The starting design was an antibody Fv that sat against a bacterial MazF family transcriptional regulator, using loops from both its heavy chain (HC) and its light chain (LC).

Target sequence: MSYSKYDIILVRYPFSDLSSSKVRPAIVINASHSSMDYFIVPLSSRTQNLLAGEFILKDWQSGGLNVESSVKRGIFTIESTLIIKKIGVLTSEDINTLEQSLKQWLGWQE

Starting design: VH: QVQLQESGPGLVKPSETLSLTCTVSGFSIKDYLWHWVRQAPGKGLEWLGVILSSGRILYNTPFTSRLTISVDTSKNQFSLKLSSVTAADTAVYYCARANPDYFDHWGQGTLVTVSS VL: EIVLTQSPDFQSVTPKEKVTITCRASQSVYDMFHWYQQKPDQSPKLLIKHASELNSGIPSRFSGSGSGTDFTLTINSLEAEDAATYYCQQMYEYPSTFGQGTKLEIK

Predicted structure:
Amino acid sequence: MSYSKYDIILVRYPFSDLSSSKVRPAIVINASHSSMDYFIVPLSSRTQNLLAGEFILKDWQSGGLNVESSVKRGIFTIESTLIIKKIGVLTSEDINTLEQSLKQWLGWQE
Amino acid sequence: QVQLQESGPGLVKPSETLSLTCTVSGFSIKDYLWHWVRQAPGKGLEWLGVILSSGRILYNTPFTSRLTISVDTSKNQFSLKLSSVTAADTAVYYCARANPDYFDHWGQGTLVTVSS
Amino acid sequence: EIVLTQSPDFQSVTPKEKVTITCRASQSVYDMFHWYQQKPDQSPKLLIKHASELNSGIPSRFSGSGSGTDFTLTINSLEAEDAATYYCQQMYEYPSTFGQGTKLEIK
């Protein structure tokens, strides 16, 4: 097991075209075996104009991020071979906020 | 324990297709990312492309119309085909393992000469 | 694409001296940046990964520093076996690119 739930990781995010692919930060939201894909939520340095359920990490610095970062709406599947490294772990406070957003996005309230 | 070995013809005629195979031992080809890199004589390193574990291939822009990378998991091999070659394609060709973003193992390289 | 420019292209150095090689990226690559050594007629060999992490089995006289756009490879107390060509690489975005190389020779 290389990565755990709520790890902050750097991942190479594949694009549909052949010309570019960049390394971006993300949060792991499931734990999996090394032979399984991970579910991730993207992080972004763009902290303006947040969509519903998006939020700015309260403690991004202790999570290993270099800039103020927001959690972006979306859940993606990523191959383990595209994960570069772990840079930190979410704090309990940010975990709680993320779980609230995930429940809203997935419709798991009540 | 990980070994990469390039193989294929060392001489290719202009306008034909260059074809190389990288044989991997010590690890399953599915577990890592595999790249092709080349080096023209006396020149620097040029990244050609990568095959992802999903099978999707990303190519360096100048090669998107000429380059094919494929994988044969049953033989633990991946291959390069470069069509319509010219003398500018004369180079040493390397296969390399990424782990996950640095090349920690390289094949020994094979020189391919494009000449009439 | 991201262009990497190494400096110098060539350096003739005396054994036991400190050698510094720089690499400048045309845009930030953060620490997704690696250094390789290539001796004549050999494959490249990984020296430094993620800007500053020494690869296993590499002598401690090698070190790397920098982030963003400006990176440095340092050889403290050069040895004769360090005569080689050195390449920087960015892996922040595809297509991956290499610097043009820095050749070190022993005086």

All structures and effects on binding were computed, so they are plausible estimates rather than measurements. Numbering is sequential along each chain, and residues without an HC or LC label belong to the target.

CDR-L3 lay along target residues S21 to V23, with LC Y92 and LC Y94 pairing backbone to backbone with that stretch, while the main chain of LC M91 and LC Y92 hydrogen-bonded to R12. In CDR-H2, HC S53 and HC S54 hydrogen-bonded to E79. HC L33 rested on T81, CDR-H3 covered I84, and LC D31 formed a salt bridge with K85.

The first mutant carried HC S54→N, at a serine whose backbone bonded to E79. It was predicted to bind far worse. No reliable pose emerged, so poor accommodation of the larger amide was only a possible explanation. The serine stayed.

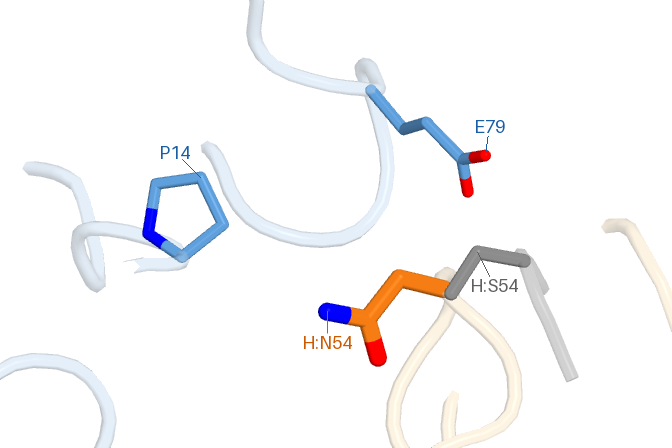
HC S54→N near target P14 and E79, with the old side chain in gray, the new one in orange and target residues in blue. Here and below, any dashes link polar atoms that lie close in one sampled model; only those that persist from model to model count as bonds in the text.

The binder was next altered by HC I57→A, at a CDR-H2 position with no persistent target contact. Its predicted grip tightened, and this became the working design. Alanine made no lasting contact either, so the interface did not explain the gain.

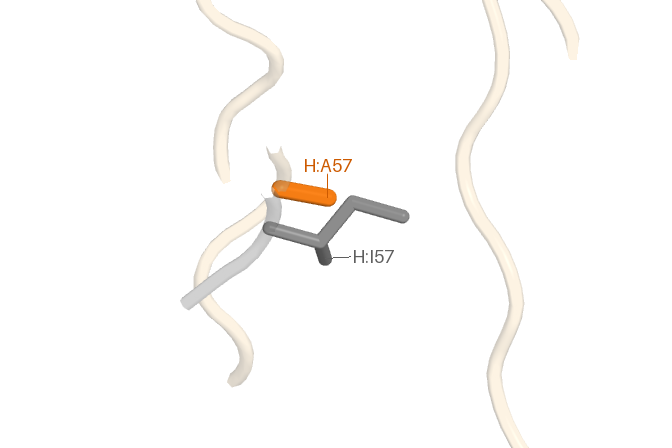
HC I57→A, with no target residue close enough to be drawn.

The swap LC Y92→F removed the hydroxyl from a ring lying against K22 and V23. Predicted affinity was maintained, and the working design kept its tyrosine. Phenylalanine preserved the packing and the backbone bonds to R12 and V23, suggesting that the hydroxyl contributed little.

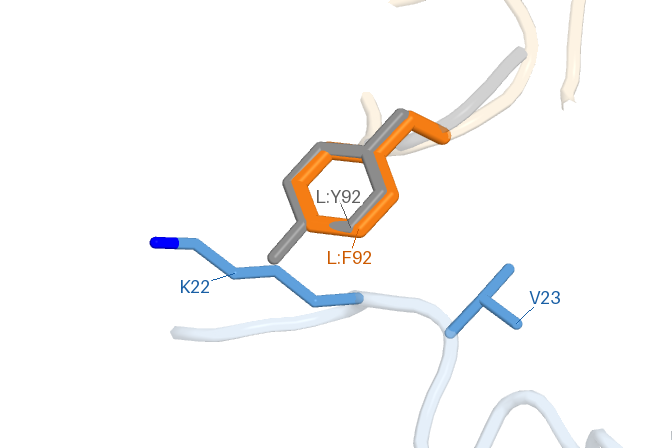
LC Y92→F beside target K22 and V23.

In CDR-L2, LC H50→Q replaced a histidine that only grazed I84 and K85. This mutant was predicted to bind about as well and was not carried forward. Glutamine brushed the same residues, as might be expected at a tolerant position on the rim.

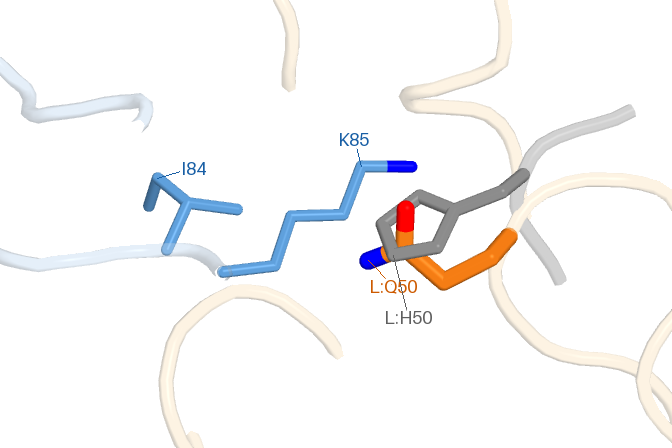
LC H50→Q near target I84 and K85.

HC L33→D and HC N99→R were introduced together, replacing the CDR-H1 leucine on T81 and a CDR-H3 asparagine that scarcely reached M1. The modelled grip loosened greatly, and both swaps were dropped. The mutant could not be placed with confidence. Putting charge at a packing site may have been costly, but the effects of the two swaps could not be separated.

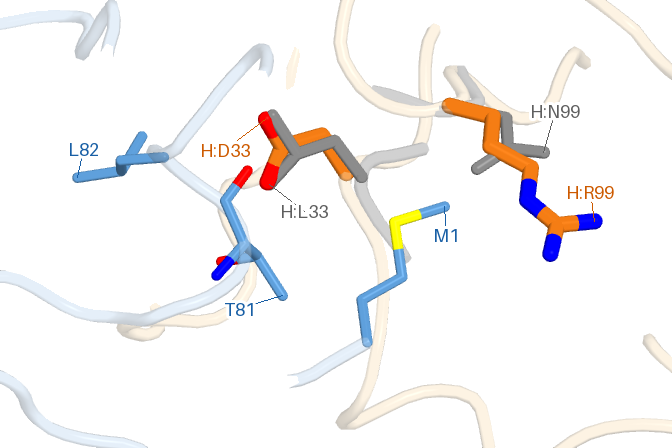
HC L33→D and HC N99→R, laid onto the working design's pose, with target M1, T81 and L82.

LC Y94→Q exchanged the CDR-L3 ring that rested against R12 and S21 for a flexible amide. Predicted affinity improved, and the swap entered the working design. Glutamine kept the packing against R12 and the backbone pairing with S21, and added a side-chain hydrogen bond to S21, while LC P95 settled against S20. These additions plausibly accounted for the gain.

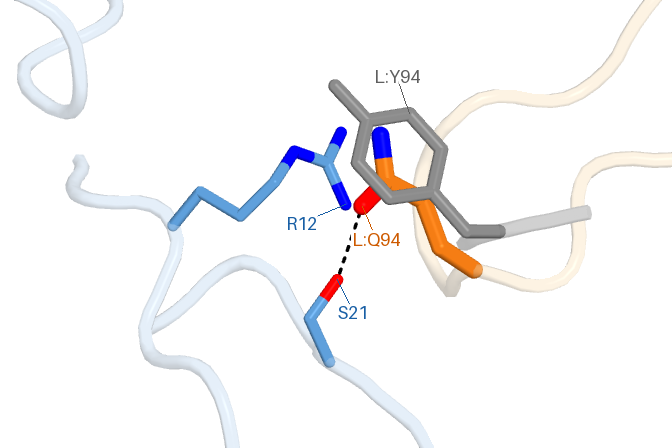
LC Y94→Q beside target R12 and S21.

The next mutant combined HC A98→E, at a CDR-H3 alanine without a stable contact, with the reversion LC Q94→Y, at the glutamine touching R12 and S21. It was predicted to bind better and became the working design. HC E98 formed a salt bridge with R12, and LC Y94 hydrogen-bonded to that arginine while packing against it, F15 and S21.

The pose also shifted. HC V50 and HC L52 met F15 and HC L33 reached L82, whereas HC S53 lost its bond to E79, and HC R56 and HC L58 left L18. Pairing the charge of R12 was a likely benefit, although this comparison alone could not divide the credit between the swaps.

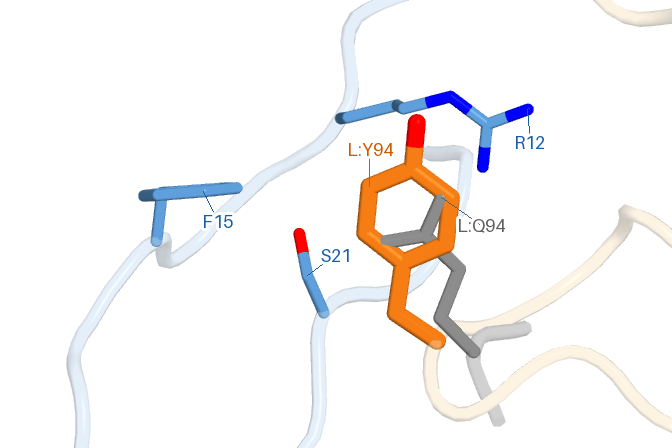
LC Q94→Y among target R12, F15 and S21.

CDR-L3 was then altered by LC P95→Q, at the proline resting on S20. The predicted grip weakened sharply, and proline was retained. There was no dependable pose to inspect, but proline restricts the backbone and may have held the loop in shape for pairing with the target.

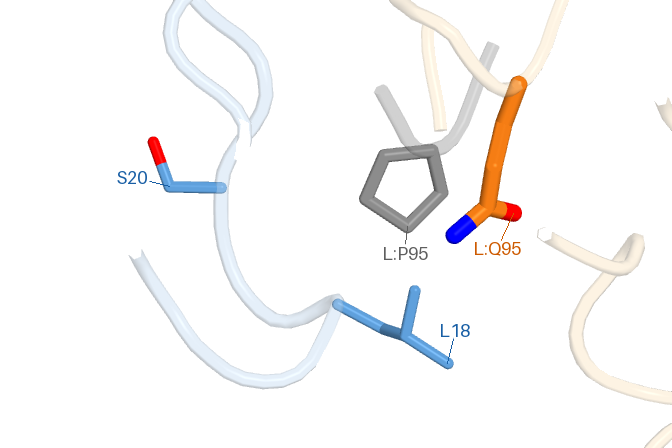
LC P95→Q near target L18 and S20.

HC E98→M replaced the salt-bridge partner of R12 with an uncharged side chain of similar reach. Computed affinity fell steeply, so glutamate stayed. Although no convincing pose was found, this single swap supported the inference that the negative charge mattered.

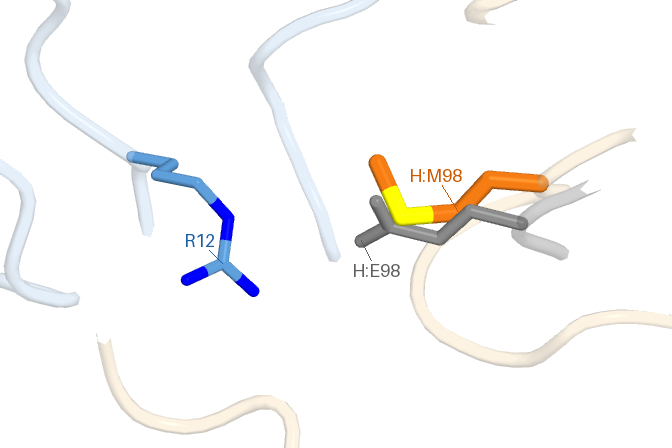
HC E98→M beside target R12.

HC E98→D kept the charge that paired with R12 but shortened the side chain by one carbon. The mutant was predicted to bind worse and was set aside. Aspartate made no consistent target contact, and gains elsewhere, including a salt bridge from LC D31 to K85, did not compensate. The position apparently needed reach as well as charge.

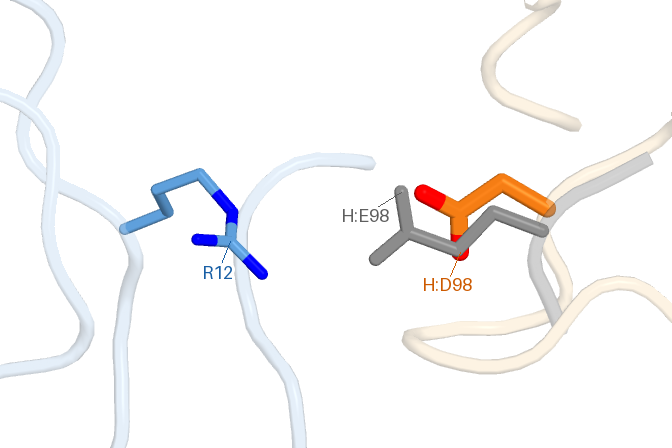
HC E98→D beside target R12.

The swap LC Y94→E put an acid in place of the tyrosine that bonded to R12 and lay against F15 and S21. The modelled grip became much looser, and the swap was discarded. No trustworthy pose resulted. Since the similarly shaped glutamine had served well earlier, the charge may have been at fault, perhaps because HC E98 already paired with R12.

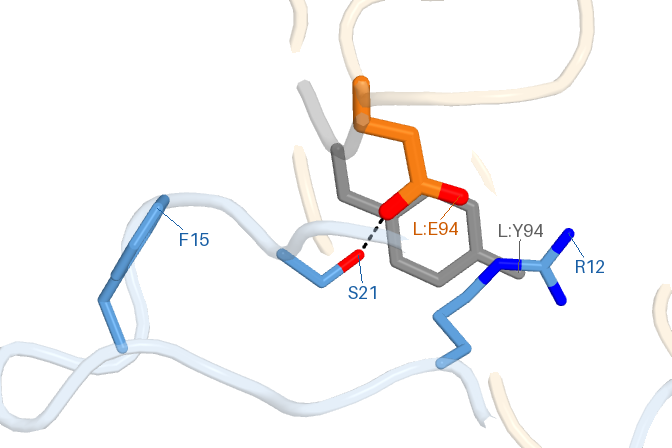
LC Y94→E with target R12, F15 and S21.

LC Y94→L gave the same site, amid R12, F15 and S21, a purely hydrophobic side chain. Predicted affinity worsened, and tyrosine again remained. Leucine kept the backbone pairing and still touched R12 and F15, but lost the hydrogen bond to R12 and the packing against S21. Those losses probably explained the decline.

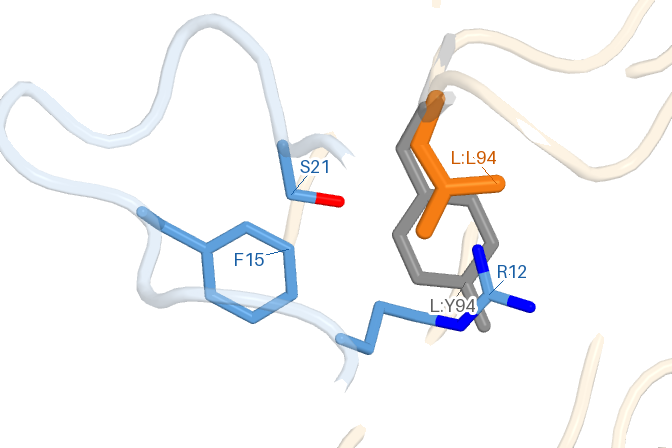
LC Y94→L with target R12, F15 and S21.

Another mutant joined HC L58→I, at a CDR-H2 leucine lying on F15, with HC E98→M, at the partner of R12. It was predicted to bind far worse and was not kept. Its pose was uncertain. The methionine swap had been very damaging alone, so little could be concluded about isoleucine.

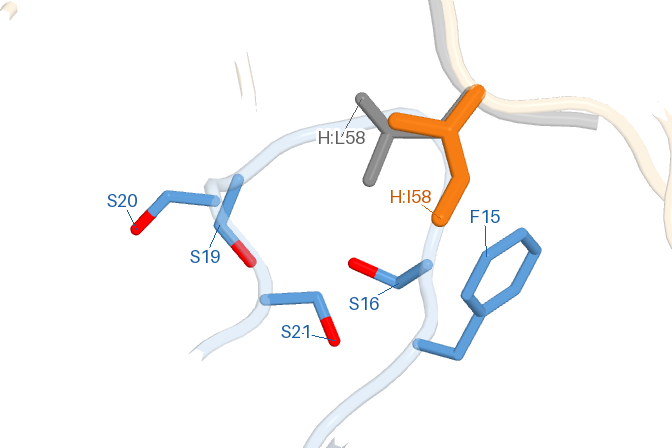
HC L58→I, laid onto the working design's pose, with target F15, S16 and S19 to S21.

CDR-H2 was altered by HC L52→Y and HC L58→R. Both leucines touched F15, and HC L52 also met E79 and L82. The predicted grip loosened severely, and both leucines stayed. No pose could be assigned reliably. Added bulk or charge may have disrupted the hydrophobic patch around F15, though neither swap was tested alone.

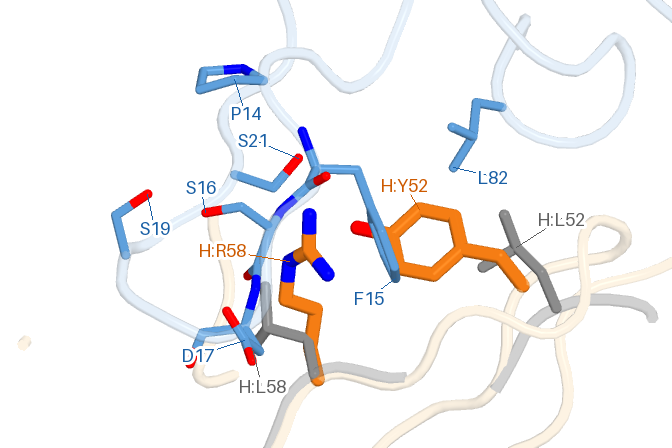
HC L52→Y and HC L58→R, laid onto the working design's pose, with target residues including F15, S16 and L82.

HC S54→N was then revisited in the working design, where the serine side chain hydrogen-bonded to E79. Predicted affinity worsened, and serine was kept. Asparagine still bonded to E79, but HC V50 and HC L52 came away from F15, and HC R56 lost its bond to the F15 backbone. The larger residue seemed to unsettle the surrounding loop, which would also fit its earlier result.

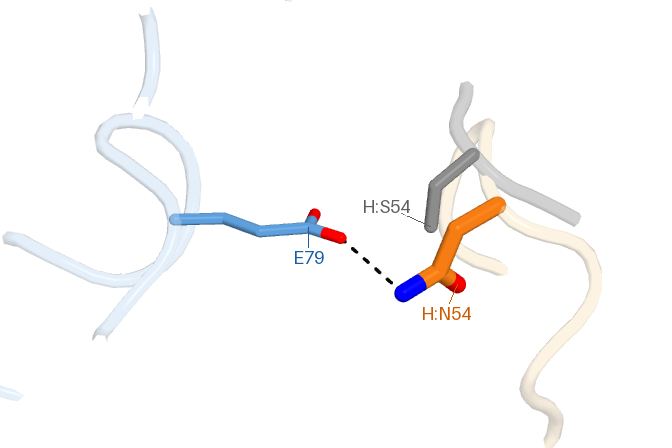
HC S54→N beside target E79.

The best design overall carried HC I57→A and HC A98→E, with LC Y94 restored. It was predicted to bind far better than the starting design, and its interface was modelled with moderate confidence.

Final design: VH: QVQLQESGPGLVKPSETLSLTCTVSGFSIKDYLWHWVRQAPGKGLEWLGVILSSGRALYNTPFTSRLTISVDTSKNQFSLKLSSVTAADTAVYYCARENPDYFDHWGQGTLVTVSS VL: EIVLTQSPDFQSVTPKEKVTITCRASQSVYDMFHWYQQKPDQSPKLLIKHASELNSGIPSRFSGSGSGTDFTLTINSLEAEDAATYYCQQMYEYPSTFGQGTKLEIK

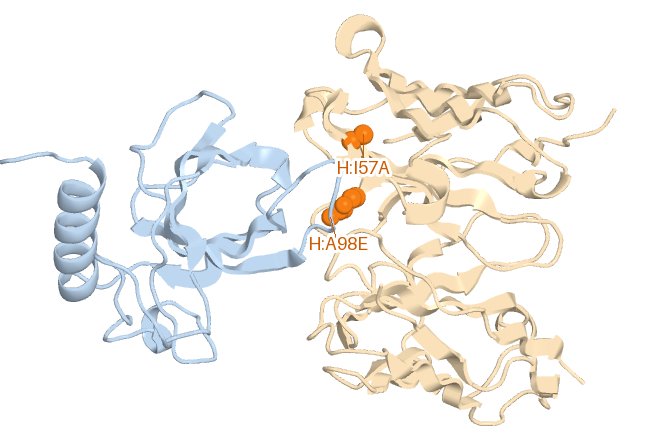
The final complex, with the target in pale blue, the binder in pale orange and side chains that differ from the start as orange spheres.

Taken together, the predictions favored a binder that engaged both R12 and F15. R12 was best served by an acid with the reach of glutamate at HC 98, accompanied by tyrosine at LC 94, although glutamine was preferred there before that acid was present. F15 suited the aliphatic side chains of HC V50, HC L52 and HC L58, while a small serine at HC 54 and the positive charge of HC R56 held E79. CDR-L3 contributed backbone pairing with S21 and V23, with proline favored at LC 95 and either tyrosine or phenylalanine accepted at LC 92. Alanine was preferred to isoleucine at HC 57, for no evident structural reason.

The predictions disfavored shortening or neutralizing HC E98, placing glutamate or leucine at LC 94, and introducing asparagine at HC 54 or glutamine at LC 95. On the weaker evidence of paired swaps, they also argued against adding bulk and charge around F15, or new charges at HC 33 and HC 99.